# Designing an antibody against the glutamate-rich helix of FabG

## The site and the starting antibody

One glutamate, set between a histidine and a valine on a target helix, gives this site its character. It belongs to FabG, the 3-oxoacyl-[acyl-carrier-protein] reductase of Enterobacteriaceae, an enzyme of bacterial fatty acid synthesis; the sequence here may be only one domain.

Target sequence: MTERIALVTGGSRGLGKNAALKLADKGVGILLTWNSSQQEALDVVREIEQKGMKAAALQLNVGDVTHFDAFARQVEEKLHEVWQRSSFDYLLNNAGVGLYAPLC

Starting antibody, heavy and light variable domains: VH: QVQLVESGGGVVQPGRSLRLSCAASGFTFSKYAMHWVRQAPGKGLEWVAIILRNERFKYYADSVKGRFTISRDNSKNTLHLQMNSLRAEDTAIYYCARALGEVGSVYFYNELGVWGQGTTVTVSS VL: QSVLTQPPSVSEAPRQRVTISCSGSSSNIGNFFVNWYQQFPGKAPKLLIYYNNERPSGVSDRFSGSKSGTSASLAISGLQSEDEAYYYCAANDNITGEIVFGGGTKLTVL

Computed backbone of the complex, before any changes:
Amino acid sequence: MTERIALVTGGSRGLGKNAALKLADKGVGILLTWNSSQQEALDVVREIEQKGMKAAALQLNVGDVTHFDAFARQVEEKLHEVWQRSSFDYLLNNAGVGLYAPLC
Amino acid sequence: QVQLVESGGGVVQPGRSLRLSCAASGFTFSKYAMHWVRQAPGKGLEWVAIILRNERFKYYADSVKGRFTISRDNSKNTLHLQMNSLRAEDTAIYYCARALGEVGSVYFYNELGVWGQGTTVTVSS
Amino acid sequence: QSVLTQPPSVSEAPRQRVTISCSGSSSNIGNFFVNWYQQFPGKAPKLLIYYNNERPSGVSDRFSGSKSGTSASLAISGLQSEDEAYYYCAANDNITGEIVFGGGTKLTVL
Repeated sequence: MTERIALVTGGSRGLGKNAALKLADKGVGILLTWNSSQQEALDVVREIEQKGMKAAALQLNVGDVTHFDAFARQVEEKLHEVWQRSSFDYLLNNAGVGLYAPLC
Repeated sequence: QVQLVESGGGVVQPGRSLRLSCAASGFTFSKYAMHWVRQAPGKGLEWVAIILRNERFKYYADSVKGRFTISRDNSKNTLHLQMNSLRAEDTAIYYCARALGEVGSVYFYNELGVWGQGTTVTVSS
Repeated sequence: QSVLTQPPSVSEAPRQRVTISCSGSSSNIGNFFVNWYQQFPGKAPKLLIYYNNERPSGVSDRFSGSKSGTSASLAISGLQSEDEAYYYCAANDNITGEIVFGGGTKLTVL
């Protein structure tokens, strides 16, 4: 059975975290991004797992455009590793960066 | 018990090739990312390569890119390192290492939870 | 030259506390978890600390880690002679895309 997957940029704190947790309450798997605190990302992932959903995290530095192609590759590898999929279903671009075209 | 056993080390001349193997037992091999790490005589640890559960995802240290190839055979529970165009600076003990936990939601690949005892590679004229 | 900087050696008396420092940069320790490995002479490394301060099963709570800014520290309390080993810090580095290690610290229990 294929669960739905959301990519939530800036999902380790604040509004992004709240959105990720609400999506997880609705049975959506979460791939979230973090910038400066890997611990905050781990804490959110663990909280989502306690709800019974799969989650994973990736670093995204929104001020460094030189890493966007590498980020798209890392999204693909996480989808394969955690969900055995090549794509996600929803994008919540809470961080507000122009990632949409490279990820599709 | 969880175990990793390396083999295939030896003494070779520069420019030659070696193939290392790592036999895994006591865990579901196909669920773990796997690494090679090396240690030159009297020196510290140097990461060499990783292969994820999906074997399309392989990454290498700059020092070995283009010369070394990591691979895995999940049906035989083996990890391999094909080392071509060997140089004197490749002389080291090569360790096989398993990621700390199974691929899962909380999981990051770069914690080396299980190590083999190593196999020695010496590259000399 | 190791990317992360550790003192080459530290020593301390039995039952005392010792710390081992690990200095890096924003591309590694500043952004990523620090892991610590213990290596006895002639033996393979063993994971001692991961995610900055978490311990694998079977590792004594005498070992603890911490991180501040671009530096990390391994603390060992209640030193015992069996703690004599080499200790390596490690972290991801987002410039190289590699795992980078410290040069290792030899701990001597006096």

Residues are numbered sequentially along each chain, not by an antibody scheme. Every structure and every ranking below comes from a prediction model's scoring of the interface; nothing was measured.

The glutamate is target Glu81. In the starting design, heavy-chain Arg53 in CDR-H2 holds it in two ways: its backbone hydrogen-bonds to Glu81, and its side chain hydrogen-bonds to the Glu81 backbone. Target Glu76 and Glu77 lie on the same helix, so this side of the site is strongly acidic. The other side is more mixed, with target Trp34, Gln38, Gln39 and Leu42 facing the light chain and the tip of CDR-H3.

## CDR-H3 and the facing light-chain loop

Trial 1 tests heavy-chain Ser105Val/light-chain Phe33Leu. The pair ranks better than the starting design and becomes the template. Ser105, in CDR-H3, had a backbone hydrogen bond to target Glu49; Val105 only grazes that residue. Phe33, in CDR-L1, had a backbone hydrogen bond to target Gln38 and lay against Gln38, Gln39 and Leu42. Leu33 keeps all of this except the Leu42 contact. Nearby, light-chain Asn31 now meets target Trp34 and Ser36 and forms a backbone-to-backbone hydrogen bond with Gln38. The smaller leucine may let the loop settle closer, but the trial cannot divide credit between the two substitutions.

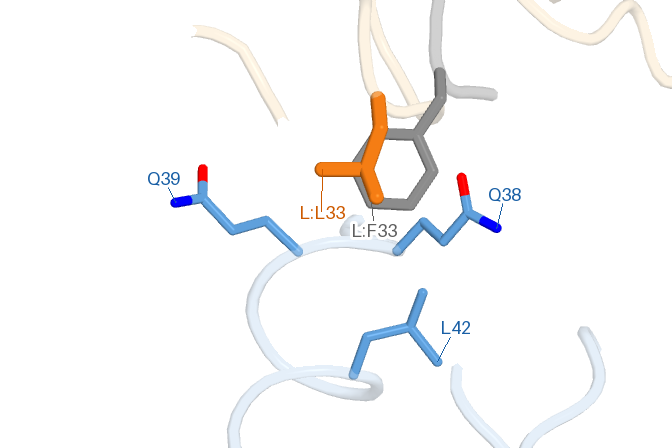
Light-chain Phe33Leu beside target Gln38, Gln39 and Leu42, with the old side chain in gray, the new one in orange and the target's residues in blue. In every panel, a dashed line is a polar contact in that particular model; only those that persist from model to model count as bonds in the text.

Trial 2 places heavy-chain Ala99Pro at the start of CDR-H3. It ranks better, and the template now carries Pro99. Neither alanine nor proline has a lasting contact with the target, so any benefit must be indirect. Heavy-chain Tyr107 gains contact with target Arg46 and Glu49, and light-chain Phe32 with Gln59, while light-chain Tyr51 gives up its hydrogen bonds to Asp43. Proline restricts the backbone, which may help hold the loop in a useful shape; the contacts alone do not prove it.

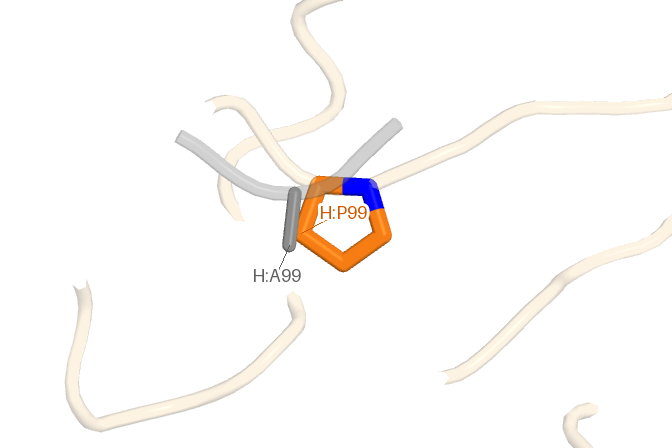
Heavy-chain Ala99Pro, with no target residue close enough to be drawn.

## The acidic helix under CDR-H2

Trial 3 combines heavy-chain Tyr59Arg/heavy-chain Tyr109Ser. This version ranks better than the template and replaces it. Tyr59, in CDR-H2, hydrogen-bonded to target Glu77 and lay against it; Arg59 forms a salt bridge with the same residue. Tyr109, in CDR-H3, rested on target Glu81, and Ser109 makes no lasting contact. The backbone hydrogen bond from heavy-chain Asn54 to Glu81 also disappears. A positive charge facing a glutamate is a likely gain, though the serine was not tested separately.

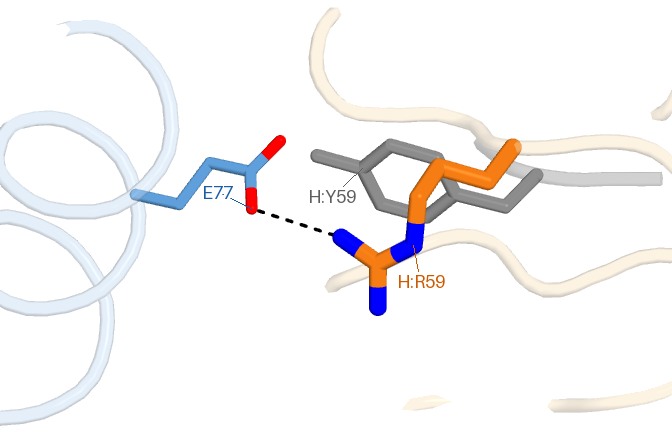
Heavy-chain Tyr59Arg beside target Glu77.

Trial 4 brings in heavy-chain Phe57His/heavy-chain Phe108Trp. The outcome is far worse, so the template stays. In the template, Phe57 of CDR-H2 covers target Glu76, Glu77 and His80, while Phe108 of CDR-H3 sits against Gln38 and Leu42. The model settles on no reliable arrangement for the variant, leaving no new contacts to interpret. Histidine is smaller and more polar than phenylalanine, and tryptophan is bulkier; either change could be responsible.

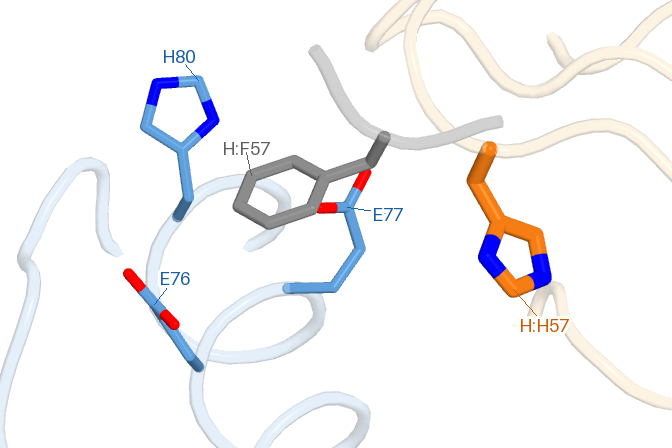
Heavy-chain Phe57His beside target Glu76, Glu77 and His80.

Trial 5 makes one change, heavy-chain Arg53His. It ranks far worse and is not kept. Arg53 had its two hydrogen bonds to target Glu81 and lay along that residue; His53 has only marginal contact with Glu81 and His80. Small rearrangements follow, including a new hydrogen bond from heavy-chain Tyr107 to target Glu49, but they do not make up the loss in the prediction. Histidine is shorter than arginine and less reliably charged, which probably suits this acidic spot poorly.

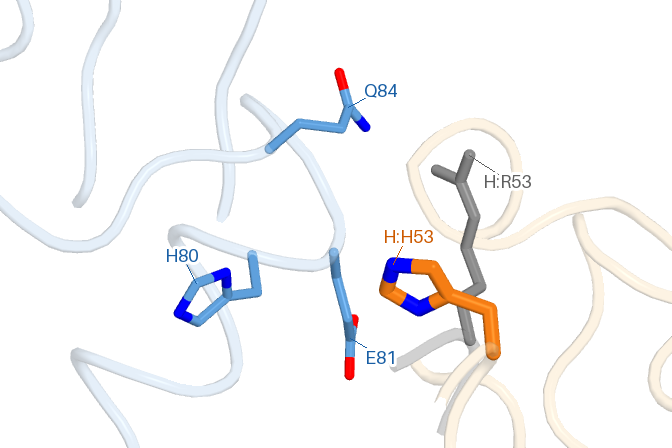
Heavy-chain Arg53His beside target His80, Glu81 and Gln84.

## The light-chain edge and the Leu42 patch

Trial 6 lengthens a side chain in CDR-L3 with light-chain Asn94Gln. The ranking is about the same, and the template is retained. Both asparagine and glutamine hydrogen-bond to target Gln59 and rest against it. The two share the same amide chemistry, so the extra length seems to matter little here.

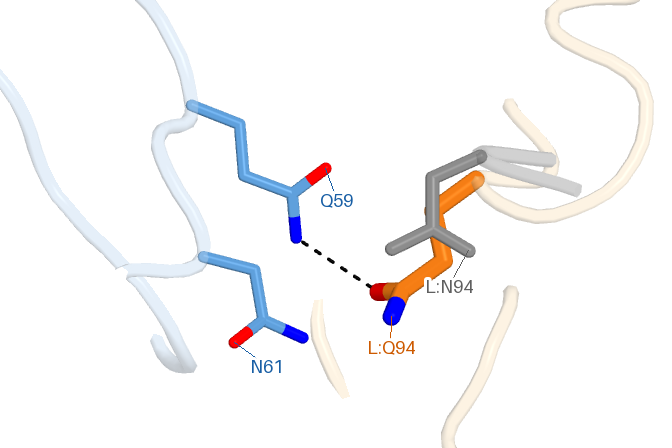
Light-chain Asn94Gln beside target Gln59 and Asn61.

Trial 7 returns to CDR-H3 with heavy-chain Phe108Tyr alone. It ranks worse, though not by the widest margin, and the template is unchanged. Phe108 lay against target Gln38 and Leu42. With tyrosine the whole predicted pose shifts, and Tyr108 has only a faint contact with Glu77. Heavy-chain Tyr107 loses its contacts with target Leu42, Val45 and Arg46, which new contacts from heavy-chain Val106 and light-chain Tyr51 only partly replace. The added hydroxyl makes the side chain more polar, perhaps a poor match for a place beside leucine.

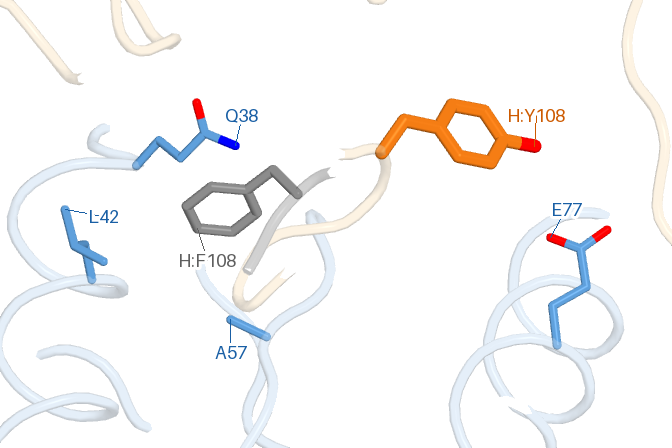
Heavy-chain Phe108Tyr beside target Gln38, Leu42, Ala57 and Glu77.

Trial 8 changes two light-chain positions, Leu33His/Glu54Asp. The pair ranks far worse, and neither substitution is carried forward. Leu33 of the template keeps its backbone hydrogen bond to target Gln38 and lies against Gln38, Gln39 and Leu42; Glu54, in CDR-L2, forms a salt bridge with target Arg46. No dependable pose emerges for the variant, so its contacts cannot explain the drop. Histidine is more polar than leucine, and aspartate is shorter than glutamate, but their effects remain tangled.

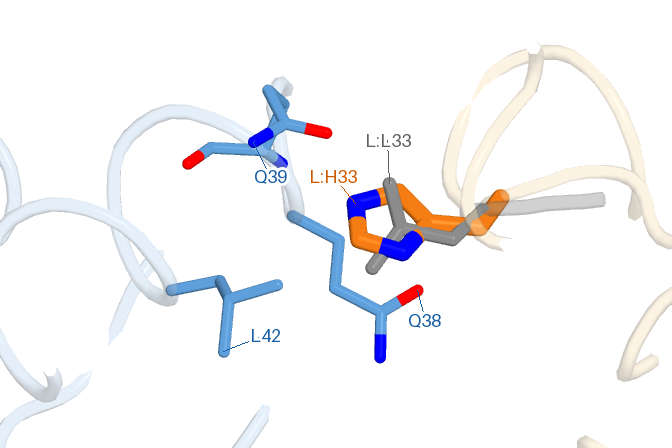
Light-chain Leu33His beside target Gln38, Gln39 and Leu42.

## From Trp34 across to Glu81

Trial 9 pairs heavy-chain Arg53Ser/light-chain Phe32Tyr. Once more the ranking is far worse, and the template holds. Ser53 has little more than a glancing contact with target Glu81, where Arg53 had hydrogen bonds and close packing. Tyr32, in CDR-L1, still rests on target Trp34 but exchanges Gln59 for Gln38. Serine is small and uncharged, so the lost arginine is a plausible cause, in line with Arg53His; the tyrosine's share is unknown.

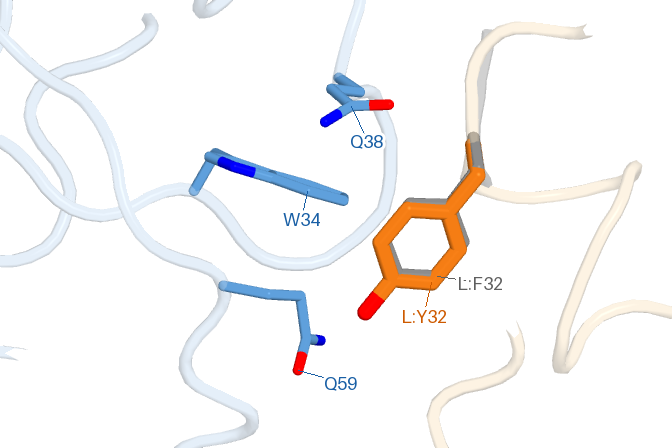
Light-chain Phe32Tyr beside target Trp34, Gln38 and Gln59.

Trial 10 tries heavy-chain Leu52Glu/light-chain Tyr51Phe. This ranks far worse than the template, which remains in place. Leu52, in CDR-H2, lay against target Glu77 and Glu81; Glu52 brings a negative charge close to Glu81. The backbone hydrogen bond from heavy-chain Arg53 to Glu81 is lost, as is the one from heavy-chain Arg56 to His80. Phe51, in CDR-L2, still meets target Leu42 as Tyr51 did. Repulsion between like charges is the likelier reason, although the two substitutions were not separated.

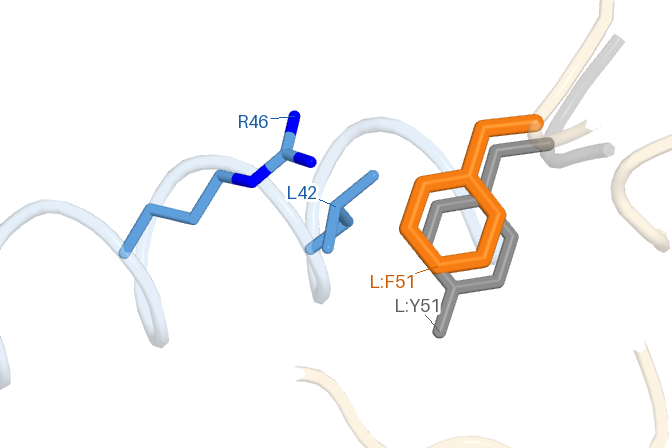
Light-chain Tyr51Phe beside target Leu42 and Arg46.

Trial 11 removes a side chain with light-chain Asn94Gly. It ranks about the same, and the template does not change. Asn94 had a hydrogen bond and packing with target Gln59; Gly94 hardly reaches it. Light-chain Phe32 gains contact with target Gln38, and light-chain Tyr51 with Arg46, which may offset the loss.

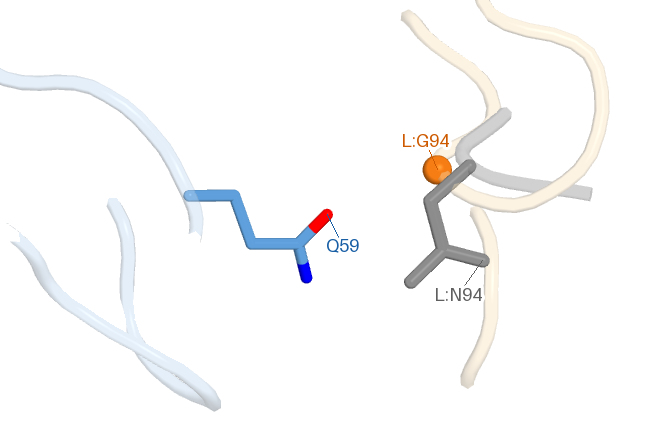
Light-chain Asn94Gly beside target Gln59.

Trial 12 puts a tyrosine in each chain, heavy-chain Leu52Tyr/light-chain Leu33Tyr. The design ranks far worse and is set aside. The template's Leu52 touches target Glu77 and Glu81, and its Leu33 covers Gln38, Gln39 and Leu42. The model gives no trustworthy placement for the variant. Tyrosine is larger and more polar than leucine, so crowding at either position is possible, but the contacts cannot show which.

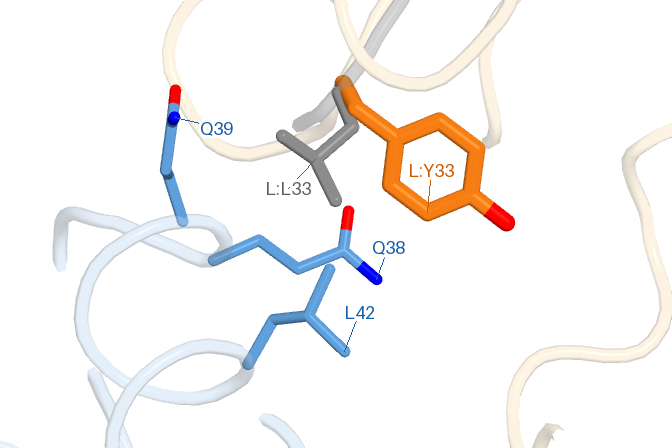
Light-chain Leu33Tyr beside target Gln38, Gln39 and Leu42.

## CDR-H2 and CDR-L1 revisited

Trial 13 alters CDR-H2 with heavy-chain Arg56Trp. The result is far worse, and Arg56 stays in the template. Arg56 forms a salt bridge with target Glu76 and a hydrogen bond to His80; Trp56 merely lies against Glu76. Tryptophan carries no charge to answer the glutamate, which probably accounts for much of the drop.

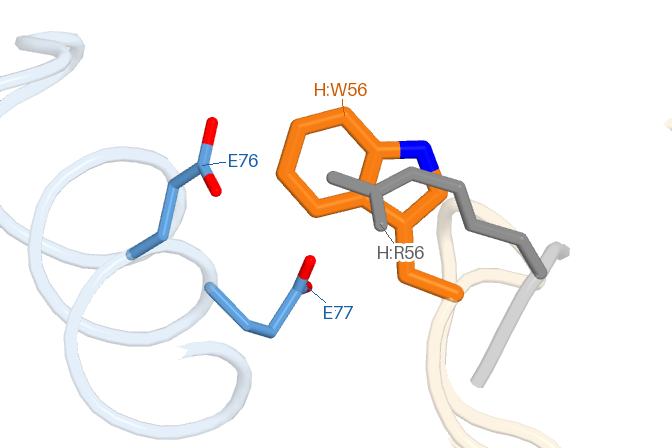
Heavy-chain Arg56Trp beside target Glu76 and Glu77, with the old binder laid onto the new pose.

Trial 14 joins heavy-chain Phe57Tyr/light-chain Phe32Asp. It ranks far worse, leaving the template as it was. Phe57 covers target Glu76, Glu77 and His80, and Phe32 rests on Trp34 and Gln59. The variant has no pose firm enough to read. Aspartate replaces a large aromatic with a small charged group, an unlikely partner for Trp34, but the tyrosine may also contribute.

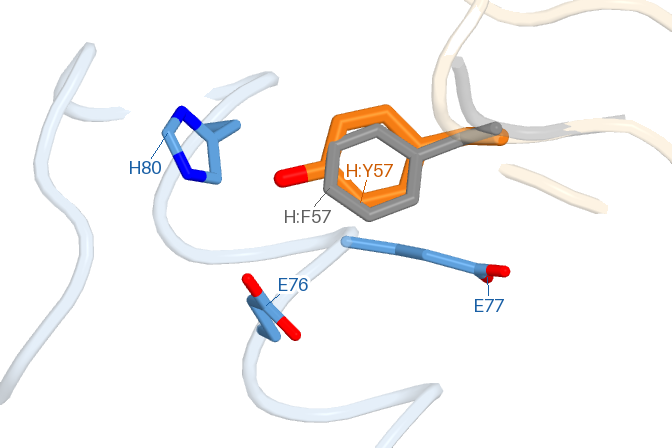
Heavy-chain Phe57Tyr beside target Glu76, Glu77 and His80, with the variant laid onto the earlier design's pose.

Trial 15 introduces two acids, heavy-chain Arg53Glu/heavy-chain Gly104Asp. The pair ranks far worse, and the template keeps Arg53 and Gly104. Arg53 is the residue that holds target Glu81, while Gly104, in CDR-H3, only skims Glu49. Again the predicted pose is too uncertain for contacts to be compared. Both substitutions set a negative charge near a target glutamate, so repulsion is a reasonable inference for the pair.

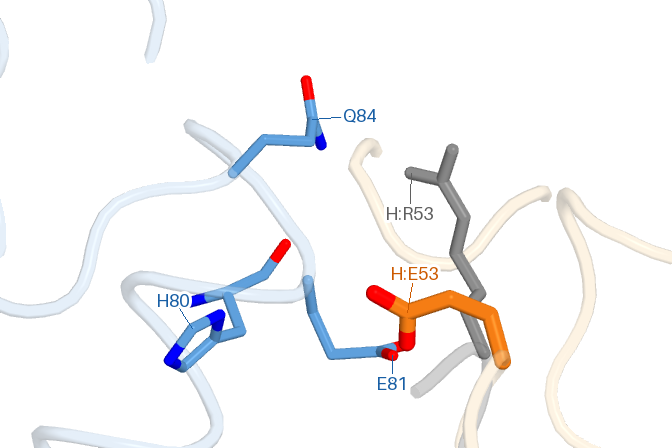
Heavy-chain Arg53Glu beside target His80, Glu81 and Gln84, with the variant laid onto the earlier design's pose.

Trial 16 alters neighbours in CDR-L1, light-chain Phe32Val/Leu33Asp. It ranks far worse, and the template stands. Phe32 meets target Trp34 and Gln59; Leu33 meets Gln38, Gln39 and Leu42. No reliable new pose is available. Valine offers less surface than phenylalanine, and aspartate puts a charge where leucine met Leu42; the trial cannot weigh one against the other.

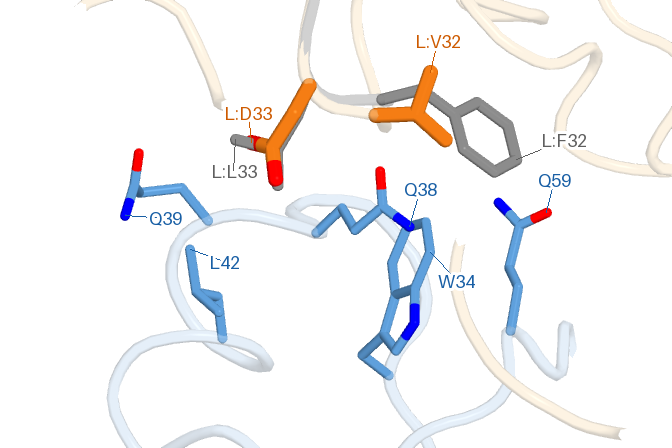
Light-chain Phe32Val/Leu33Asp beside target Trp34, Gln38, Gln39, Leu42 and Gln59, with the variant laid onto the earlier design's pose.

Trial 17 tests heavy-chain Phe57Lys on its own. It ranks far worse, and Phe57 remains. Lys57 lies against target Glu77 but loses Glu76 and His80. Heavy-chain Leu52 also leaves Glu77, and Arg53 loses its backbone hydrogen bond and its packing on Glu81. Lysine has the opposite charge to the glutamates, yet that does not appear to replace the broad aromatic surface.

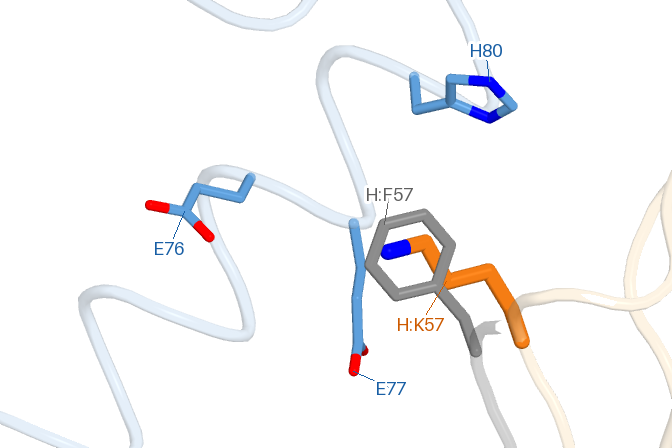
Heavy-chain Phe57Lys beside target Glu76, Glu77 and His80.

## The best design

The best design is the template set in Trial 3. It carries heavy-chain Tyr59Arg, Ala99Pro, Ser105Val and Tyr109Ser with light-chain Phe33Leu, and it ranks far better than the starting antibody. Its predicted interface is confident, but whether it binds is unknown.

Final heavy and light variable domains: VH: QVQLVESGGGVVQPGRSLRLSCAASGFTFSKYAMHWVRQAPGKGLEWVAIILRNERFKRYADSVKGRFTISRDNSKNTLHLQMNSLRAEDTAIYYCARPLGEVGVVYFSNELGVWGQGTTVTVSS VL: QSVLTQPPSVSEAPRQRVTISCSGSSSNIGNFLVNWYQQFPGKAPKLLIYYNNERPSGVSDRFSGSKSGTSASLAISGLQSEDEAYYYCAANDNITGEIVFGGGTKLTVL

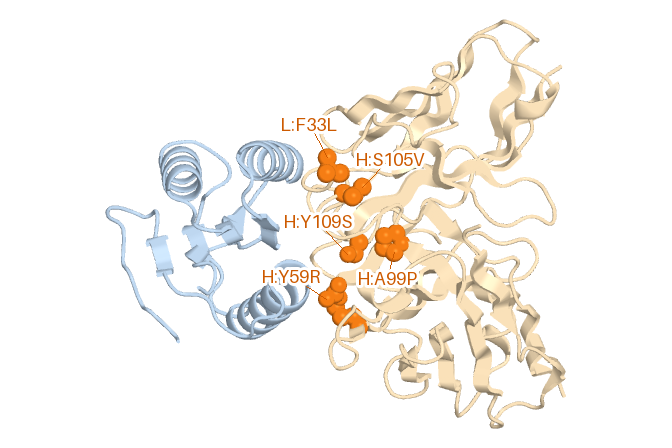
The whole final complex, with the target in pale blue, the binder in pale orange and the side chains that differ from the start as orange spheres.

## What this site asks of a binder

The predictions favor positive charge in CDR-H2 against the glutamate-rich helix, but only at certain positions. Arginine at heavy-chain 53, facing target Glu81, has the most support: histidine alone ranks far worse, and serine and glutamate do too, each with a partner. Arginine at 56, facing Glu76 and His80, is supported by the failure of tryptophan. Arginine at 59, facing Glu77, arrived in an improved pair, so its own share is likely but unproven.

Between these arginines, position 57 favors phenylalanine. Lysine alone ranks far worse, and histidine and tyrosine did no better in pairs. Leucine at 52 looks worth keeping, and an acid there is best avoided, though both of its replacements came with a second substitution.

Near target Leu42, phenylalanine at heavy-chain 108 is favored over tyrosine, and tryptophan fared badly in a pair. Light-chain 33 seems to want a modest hydrophobic side chain: leucine came in with an improved pair, whereas histidine, tyrosine and aspartate all appeared in pairs that ranked far worse. Phenylalanine at light-chain 32, against Trp34 and Gln59, is a sensible default on similar, unseparated evidence. Light-chain Glu54 pairs well by charge with target Arg46, but its replacement was never tested alone.

Light-chain 94 is the tolerant position: glutamine and glycine both rank about the same as asparagine, so it leaves room for other needs. Proline at heavy-chain 99 is a reminder that a residue with no target contact can still improve the predicted ranking.